# Changing a nanobody against 3-oxoacyl-[acyl-carrier protein] reductase

The target, 3-oxoacyl-[acyl-carrier protein] reductase from Mytilus: MSSFREKVYLLTGASSGIGEATAIKLAEHGATLFLVALEEDKLQIVQQKCIEKGLVEEKIGYCSGDLSQSAFREEIVKNLIQKFGRLDILADIAGYVMFTNVSETKEEDYDRFVNVNQKAKFFLAQLCLPYLKETKGNIIYMSSIRSTIPKPDTVVYCMAKVAIDMLTKCLAKELGPHGVRVNAINPGFIDNTNILRNSDWKATDEEEKKHAEKAAKIAHLKRAGKPEDVVSLLLFLASDEASYITGNINYIDGGSHLYP

The starting nanobody, numbered sequentially: QVQLQESGGGLVQAGGSLRLSCTVSGRTLRPIASGWFRQAAGKGREFVAAMDGWFDNTYHTDSVKGRFTISKDSAKNTMYLQMNSLKPEDTAVYYCAHQLEREEGDYGLPFDNWGQGTQVTVSS

The predicted pose of the binder on its target:
């Protein structure tokens, strides 16, 4: 593996889930981190966890706000460069899902969804390009198997993930001549083992077995994915060992996109 | 604006049954997850039951398993808690809650919308 200690990472969606797990794993490797999420208090918690893994405070910063706002996207890049002077990897994980269908989805919900899950990724990358070209860095987008496999009541999410897959390909062609790689990660079913945050409730052995049986029906590897599976792929794609990989849509779903 | 309203509470004798309802007004989007919590006098709010519509799973705290059942009627946008074999220790204010949006890559159930509560009192 190439050295993570020399690299500056911009991570969106860093306050929970895969983004939080990525930040913590990179901190264990001594990477320099700039964390972005909506809520400052959640980012402060992740920052503290990274410091507990040995990352010195000078190698971690954060910015909280709404990625749909152009001024906030400008603030992110300004503050990152002011603090660290370079950018090597943009890991754009941020987004959200809500149930949508064609018959009932209101235009304002559609617009808000597209602004956060699709438009923001385009324009944040635009702001990062000068710096990524200087370092010959790379971009990693979080997509989903929903870009190819529909699910009821997720139409706008599916459409946004198709758009992200195409953005990945188009941007890889544009940036390849500059030595900048662009790839997407498309997770499938990921195990939901911490169901109620800040609660002492735990699933019984019977509930865990039932969930495992459902996962075995979905994935050919006969298990659900774990956040660690996704984090490992992200770190590999960001590394110099992936130097010939660009424009790639990387399914990480235990084969579930292949059907039976 | 999403507003949740519980109904169906009241006084019942031990061994009896109640069905709580949670109705949604304002916003018409289906929640990704729904849940019931309760708070007894002088205690913190505790988890009772949840339904994860994305993965189609249901969950119940140990003390209510076999007695309480969470369910929904999607056509009416209504969630229910069927409470059977009630005990005095089930006495509490019961709250319904929804998760309307789930952050990308976050697989927990952080409920983000809460009702006002309905009193359930179980007499011995």
């Amino acid at each position: 593996m190439s050295s993570f200690r020399e690299k500056v990472y911009l991570l969106t969606g860093a306050s929970s889930g895969i983004g939080e797990a990525t930040a913590i794993k990179l901190a264990e490797h001594g990477a320099t981190l700039f964390l972005v999420a909506l809520e400052e208090d959640k980012l402060q918690i992740v920052q503290q966890k990274c410091i507990e893994k040995g990352l010195v405070e000078e190698k971690i910063g954060y910015c909280s706000g709404d990625l749909s706002q152009s001024a906030f996207r400008e603030e992110i890049v300004k503050n990152l460069i002011q603090k660290f002077g370079r950018l090597d990897i943009l890991a754009d994980i941020a987004g959200y899902v809500m149930f949508t269908n064609v018959s009932e989805t209101k235009e304002e919900d559609y617009d808000r969804f597209v602004n956060v899950n699709q438009k923001a990724k385009f324009f944040l990358a635009q702001l990062c390009l000068p710096y990524l070209k200087e370092t010959k860095g790379n971009i990693i987008y979080m997509s989903s198997i929903r870009s190819t496999i529909p699910k009821p009541d997720t139409v706008v999410y599916c459409m946004a993930k198709v758009a992200i897959d195409m953005l990945t390909k188009c941007l890889a062609k544009e940036l390849g001549p500059h030595g900048v790689r662009v790839n997407a990660i498309n997770p499938g079913f990921i195990d939901n083992t911490n169901i109620l945050r800040n609660s002492d409730w735990k699933a019984t052995d019977e509930e865990e077995k039932k969930h495992a049986e459902k996962a075995a029906k979905i994935a050919h590897l006969k298990r659900a994915g774990k956040p660690e599976d996704v984090v490992s792929l992200l770190l590999f794609l960001a590394s110099d060992e992936a130097s010939y990989i660009t424009g790639n849509i990387n399914y990480i779903d235990g084969g579930s996109h292949l059907y039976p | 604006q999403v507003q949740l309203q519980e109904s169906g509470g009241g006084l019942v004798q031990a061994g009896g049954s109640l069905r709580l309802s949670c109705t949604v007004s304002g916003r018409t989007l289906r929640p990704i997850a729904s849940g019931w919590f309760r708070q007894a006098a002088g205690k913190g709010r505790e988890f009772v039951a949840a339904m994860d519509g994305w993965f189609d799973n249901t969950y119940h705290t140990d003390s209510v398993k076999g007695r309480f059942t969470i369910s929904k009627d999607s056509a009416k946008n209504t969630m229910y808690l069927q409470m059977n074999s009630l005990k005095p220790e089930d006495t509490a204010v019961y709250y319904c809650a929804h998760q309307l949006e789930r952050e990308e890559g976050d697989y927990g159930l952080p409920f983000d919308n809460w009702g006002q509560g309905t009193q359930v009192t179980v007499s011995s």

All structures and binding outcomes here are computed, not measured.

## 1. Arg30Gly + Trp54Phe + Glu101Tyr

Computed binding goes down sharply from the starting nanobody, our template. Binder Arg30 and Glu101 lose the charges that pair with target Asp153 and Arg112, while Trp54, lying against target Phe99, Lys151 and Thr154, shrinks. The lost salt bridges may matter, but the mutant has no reliable pose to check.

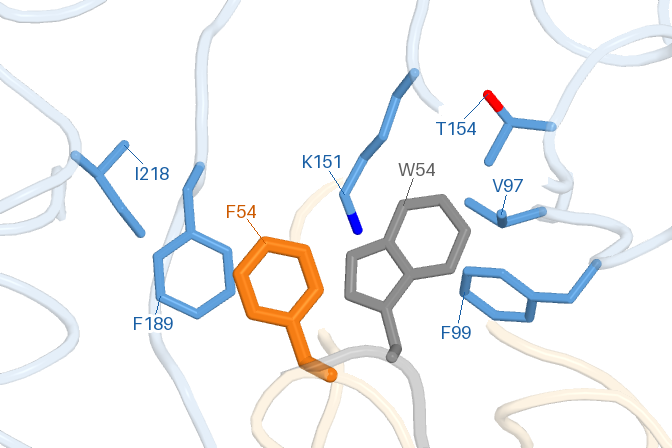
Trp54Phe near target Phe99, Lys151 and Thr154, with the old side chain gray, the new one orange and target residues blue. Each close-up shows one of several predicted models, with close polar atoms joined by dashes; the discussion ignores those that don't recur across predictions.

## 2. Ile32Asp + Asp56Tyr + Glu103Lys

This mutant is expected to be a much weaker binder, and its placement is uncertain. In the template, Ile32 rests on target Val97 and Phe99, Asp56 grazes target Lys214, and Glu103 hydrogen-bonds to target Ser16. Putting aspartate against a hydrophobic patch is a plausible culprit.

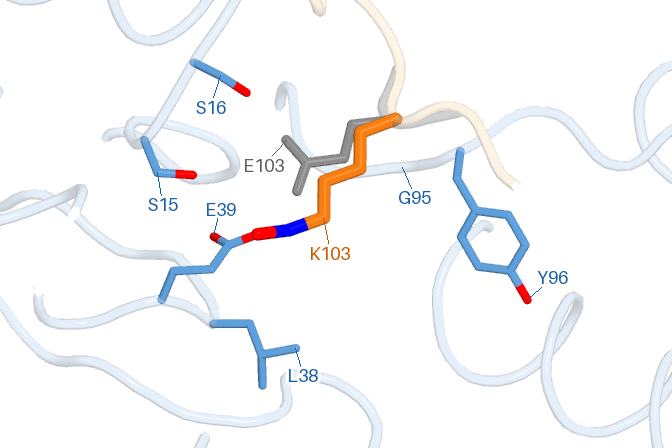
Glu103Lys near target Ser16 and Glu39.

## 3. Trp54Phe + Phe55Asp + Gly105Phe

Computed binding goes down. Binder Phe54 keeps target Phe99 and Lys151 but loses Thr154, and Asp55 trades packing on target Phe189 for a salt bridge to Lys214. In CDR3, Phe105 packs among target Ile18, Met142, Pro187 and Ile190, without glycine's backbone hydrogen bond to Ile18. The nanobody shifts, perhaps to accommodate that ring.

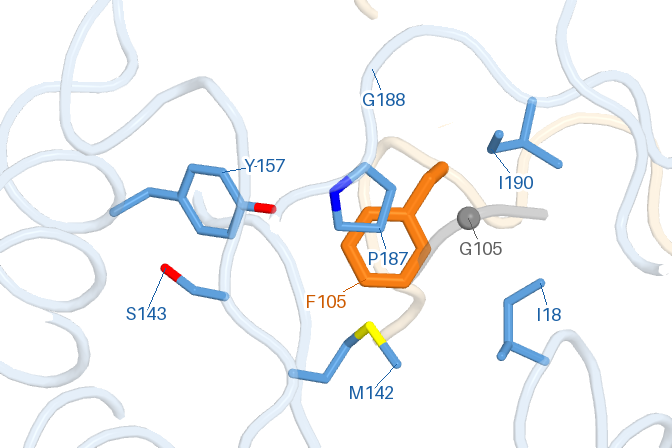
Gly105Phe near target Ile18, Met142 and Ile190, with the old binder laid onto the new pose.

## 4. Phe55Tyr + Glu103Lys + Pro110Glu

The result is expected to be a stronger binder and becomes the template. Binder Tyr55 keeps the packing on target Phe189 and adds a backbone hydrogen bond to Lys214. Lys103 bridges to target Glu39, although it also sits near positive Lys42. Where proline only brushed target Arg197, Glu110 packs against it and pairs with Lys42. Better charge matching may explain the gain, but no single change can claim it.

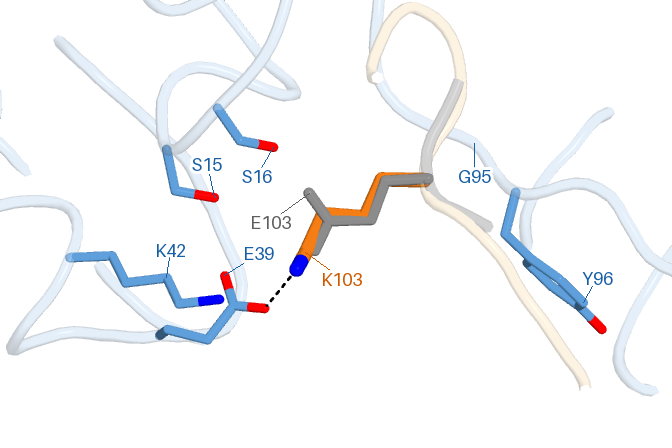
Glu103Lys beside target Ser16, Glu39 and Lys42.

## 5. Gly53His + Tyr59Asp + Glu104Ala

Computed binding falls steeply. Binder His53 gains packing on target Phe99, but Asp59 gives up tyrosine's contacts with target Ile195, Trp201 and His211 and faces like-charged Glu207. Ala104 keeps its backbone bond to target Gly95 while losing the hydrogen bond to Tyr157 and the salt bridge to Lys161. Either loss could be costly.

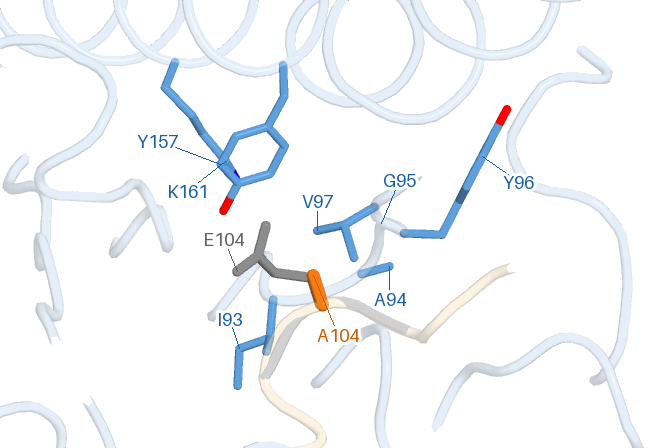
Glu104Ala near target Gly95, Tyr157 and Lys161.

## 6. Leu29Trp + Arg102Trp

Computed binding holds about level, so the template stays. Binder Leu29 only skims target Phe99 and Thr105, and tryptophan finds no lasting contact. Position 102 holds target Val97 backbone to backbone, a bond that survives the new side chain.

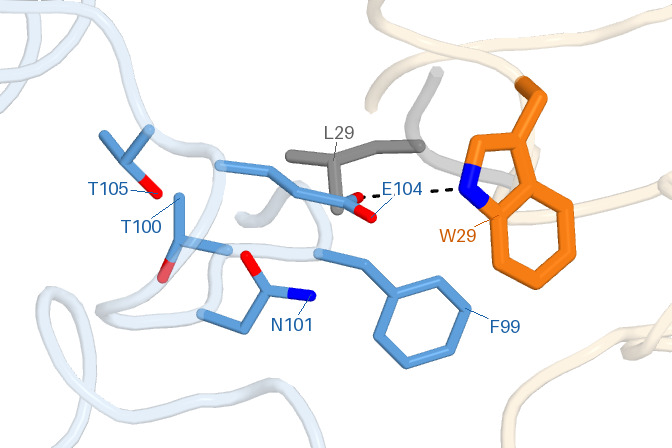
Leu29Trp near target Phe99 and Thr105.

## 7. Leu29Ile + Leu109Phe + Glu110Lys

A much weaker binder is expected, with no dependable pose. Binder position 29 has already tolerated tryptophan, which points toward CDR3. There, Leu109 packs on target Ile195 and makes backbone bonds to Ile195 and Arg197, an arrangement a ring might disturb. Lys110 would bring positive charge toward target Lys42 and Arg197.

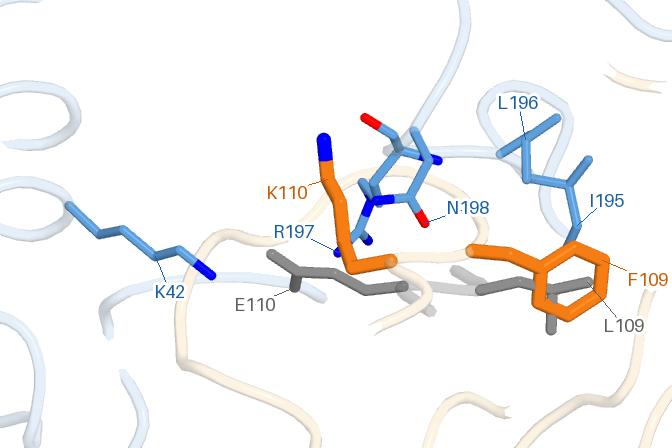
Leu109Phe + Glu110Lys near target Lys42, Ile195 and Arg197, with the mutant laid onto the template's pose.

## 8. Gly53His + Lys103Gln

Predicted binding barely moves, and neither change is kept. Binder His53 again packs on target Phe99, while Gln103 leaves behind both the salt bridge to target Glu39 and the like charge of Lys42. That bridge seems dispensable. Histidine's tolerance here also suggests that mutant 5 suffered at position 59 or 104.

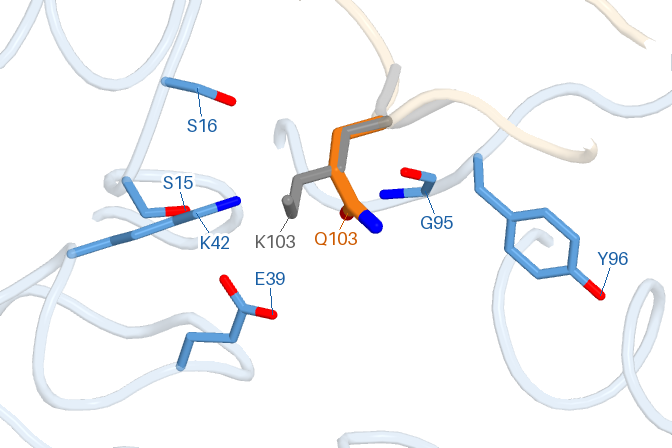
Lys103Gln near target Glu39 and Lys42.

## 9. Ile32Tyr + Arg102Ala

Computed binding goes down a long way, and no trustworthy pose emerges. The template's Ile32 fits against target Val97, Met98 and Phe99, where tyrosine may be too bulky. Alanine could in principle keep Arg102's backbone bond to target Val97, making position 32 the likelier cause.

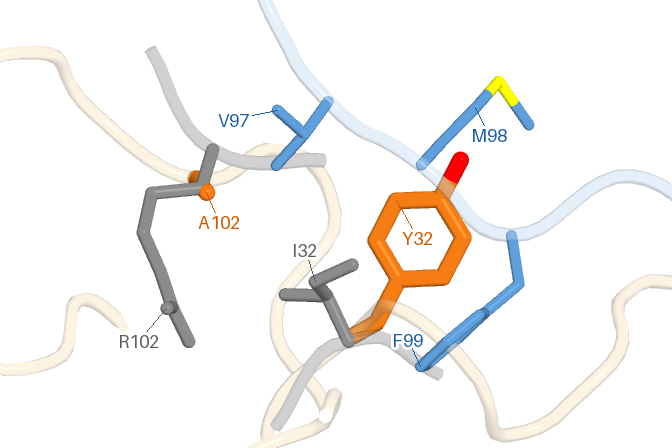
Ile32Tyr + Arg102Ala near target Val97, Met98 and Phe99, with the mutant laid onto the template's pose.

## 10. Leu109Glu + Phe111Arg

This pair is expected to make a far weaker binder. The template's Leu109 and Phe111 grip target Ile195 through Asn198 with packing and backbone bonds. Their replacements form salt bridges elsewhere, to target Arg112 and Asp109 respectively, and the pose shifts. The new charge pairs apparently cannot replace that grip.

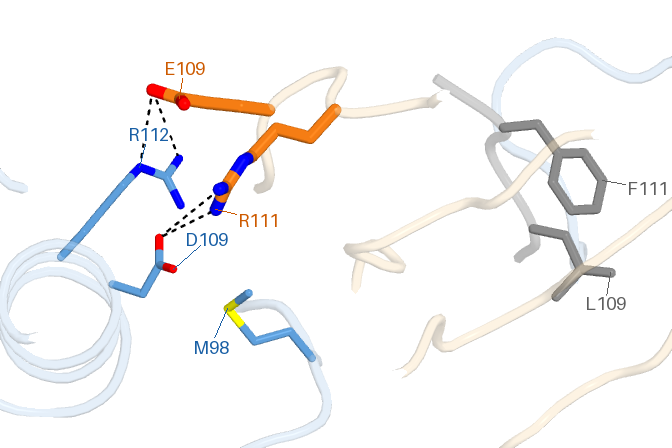
Leu109Glu + Phe111Arg near target Met98, Asp109 and Arg112, with the old binder laid onto the new pose.

## 11. Thr28Ser + Ile32Tyr + Glu110Arg

Computed binding drops heavily, leaving the pose unresolved. Binder Thr28 has only glancing contact with the target's Glu104. The other changes repeat two suspects: tyrosine against target Val97 to Phe99, and a positive residue replacing the partner of target Lys42.

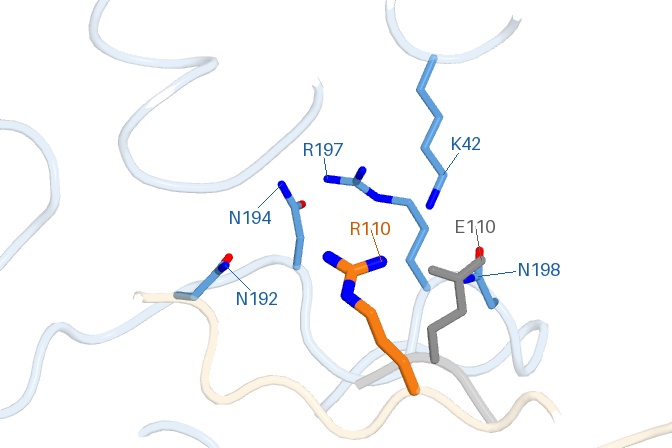
Glu110Arg near target Lys42 and Arg197.

## 12. Tyr55Trp + Asn57Val + Arg102Tyr

The mutant is expected to bind about as well as the template, which stays. Binder Trp55 spreads from target Phe189 onto His211, Lys214 and Ala215, and Val57 adds target Lys210 and Lys214 to asparagine's contact with His211. Tyr102 now packs on target Val97. Lost contacts, including binder Ile32 with Val97 and the backbone bonds to Lys214, may offset these additions.

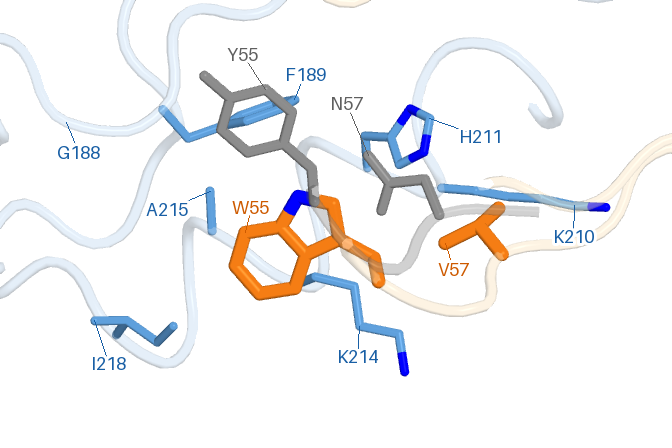
Tyr55Trp + Asn57Val near target Phe189, His211 and Lys214.

## 13. Trp54Val + Asp56Gln + Phe111Glu

Computed binding goes far down, with no convincing placement. In the template, Trp54 covers target Val97, Phe99, Thr154 and Tyr157, and Phe111 lies on target Leu196 and Asn198. Removing both aromatic side chains probably matters more than changing Asp56, which holds target Lys214 through a backbone bond.

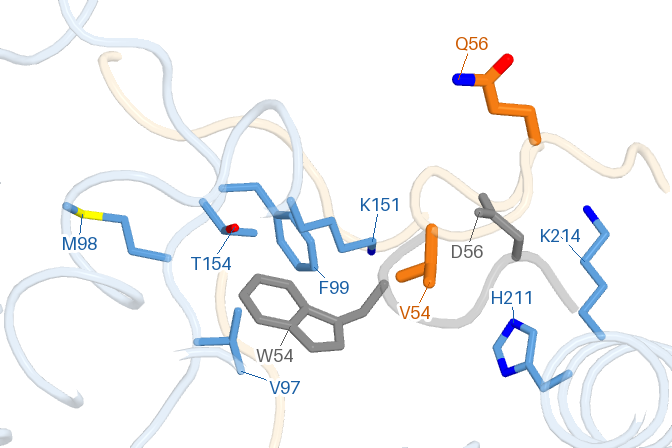
Trp54Val + Asp56Gln near target Val97, Phe99, Thr154 and Lys214.

## 14. Asn57Ser + Arg102Met

Computed binding goes up, making this the new template. Binder Ser57 loosens asparagine's contact with target His211, which binder Tyr55 now packs against. Met102 keeps the backbone bond to target Val97 and adds hydrophobic packing. Tyr102 did that too without a net gain, so the contacts do not fully explain the result.

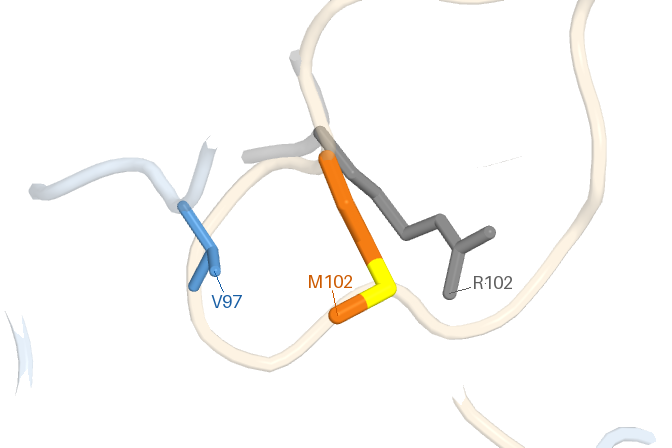
Arg102Met beside target Val97.

## What the predictions favor

The best design carries Phe55Tyr + Asn57Ser + Arg102Met + Glu103Lys + Pro110Glu. It is expected to be a much stronger binder than the start, with moderate confidence in its modelled interface.

Its sequence: QVQLQESGGGLVQAGGSLRLSCTVSGRTLRPIASGWFRQAAGKGREFVAAMDGWYDSTYHTDSVKGRFTISKDSAKNTMYLQMNSLKPEDTAVYYCAHQLEMKEGDYGLEFDNWGQGTQVTVSS

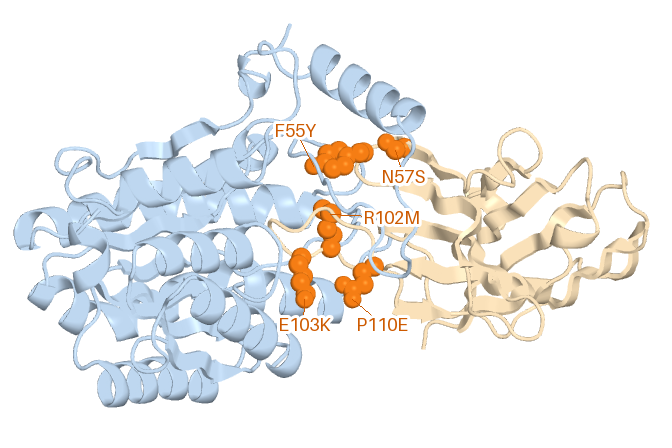
The final complex, with the target pale blue, the binder pale orange and changed side chains as orange spheres.

Every mutant combines changes, so preferences at single positions remain inferences. The predictions favor hydrophobic binder side chains on three patches: Ile32 and Trp54 on target Val97 to Phe99, aromatics at 55 and 59 on target Phe189, Ile195 and Trp201, and Leu109 and Phe111 along target Ile195 to Asn198.

They also favor matched charges: binder Arg30 for target Asp153, and binder glutamates at 101, 104 and 110 for target Arg112, Lys161 and Lys42. Binder Gly105 seems best left small, while positions 29, 53, 57, 102 and 103 allow some variety.

The changes to avoid, by these predictions, are aspartate or tyrosine at binder position 32, positive charge at 110, and charged replacements for the hydrophobic anchors, even when they offer a new salt bridge.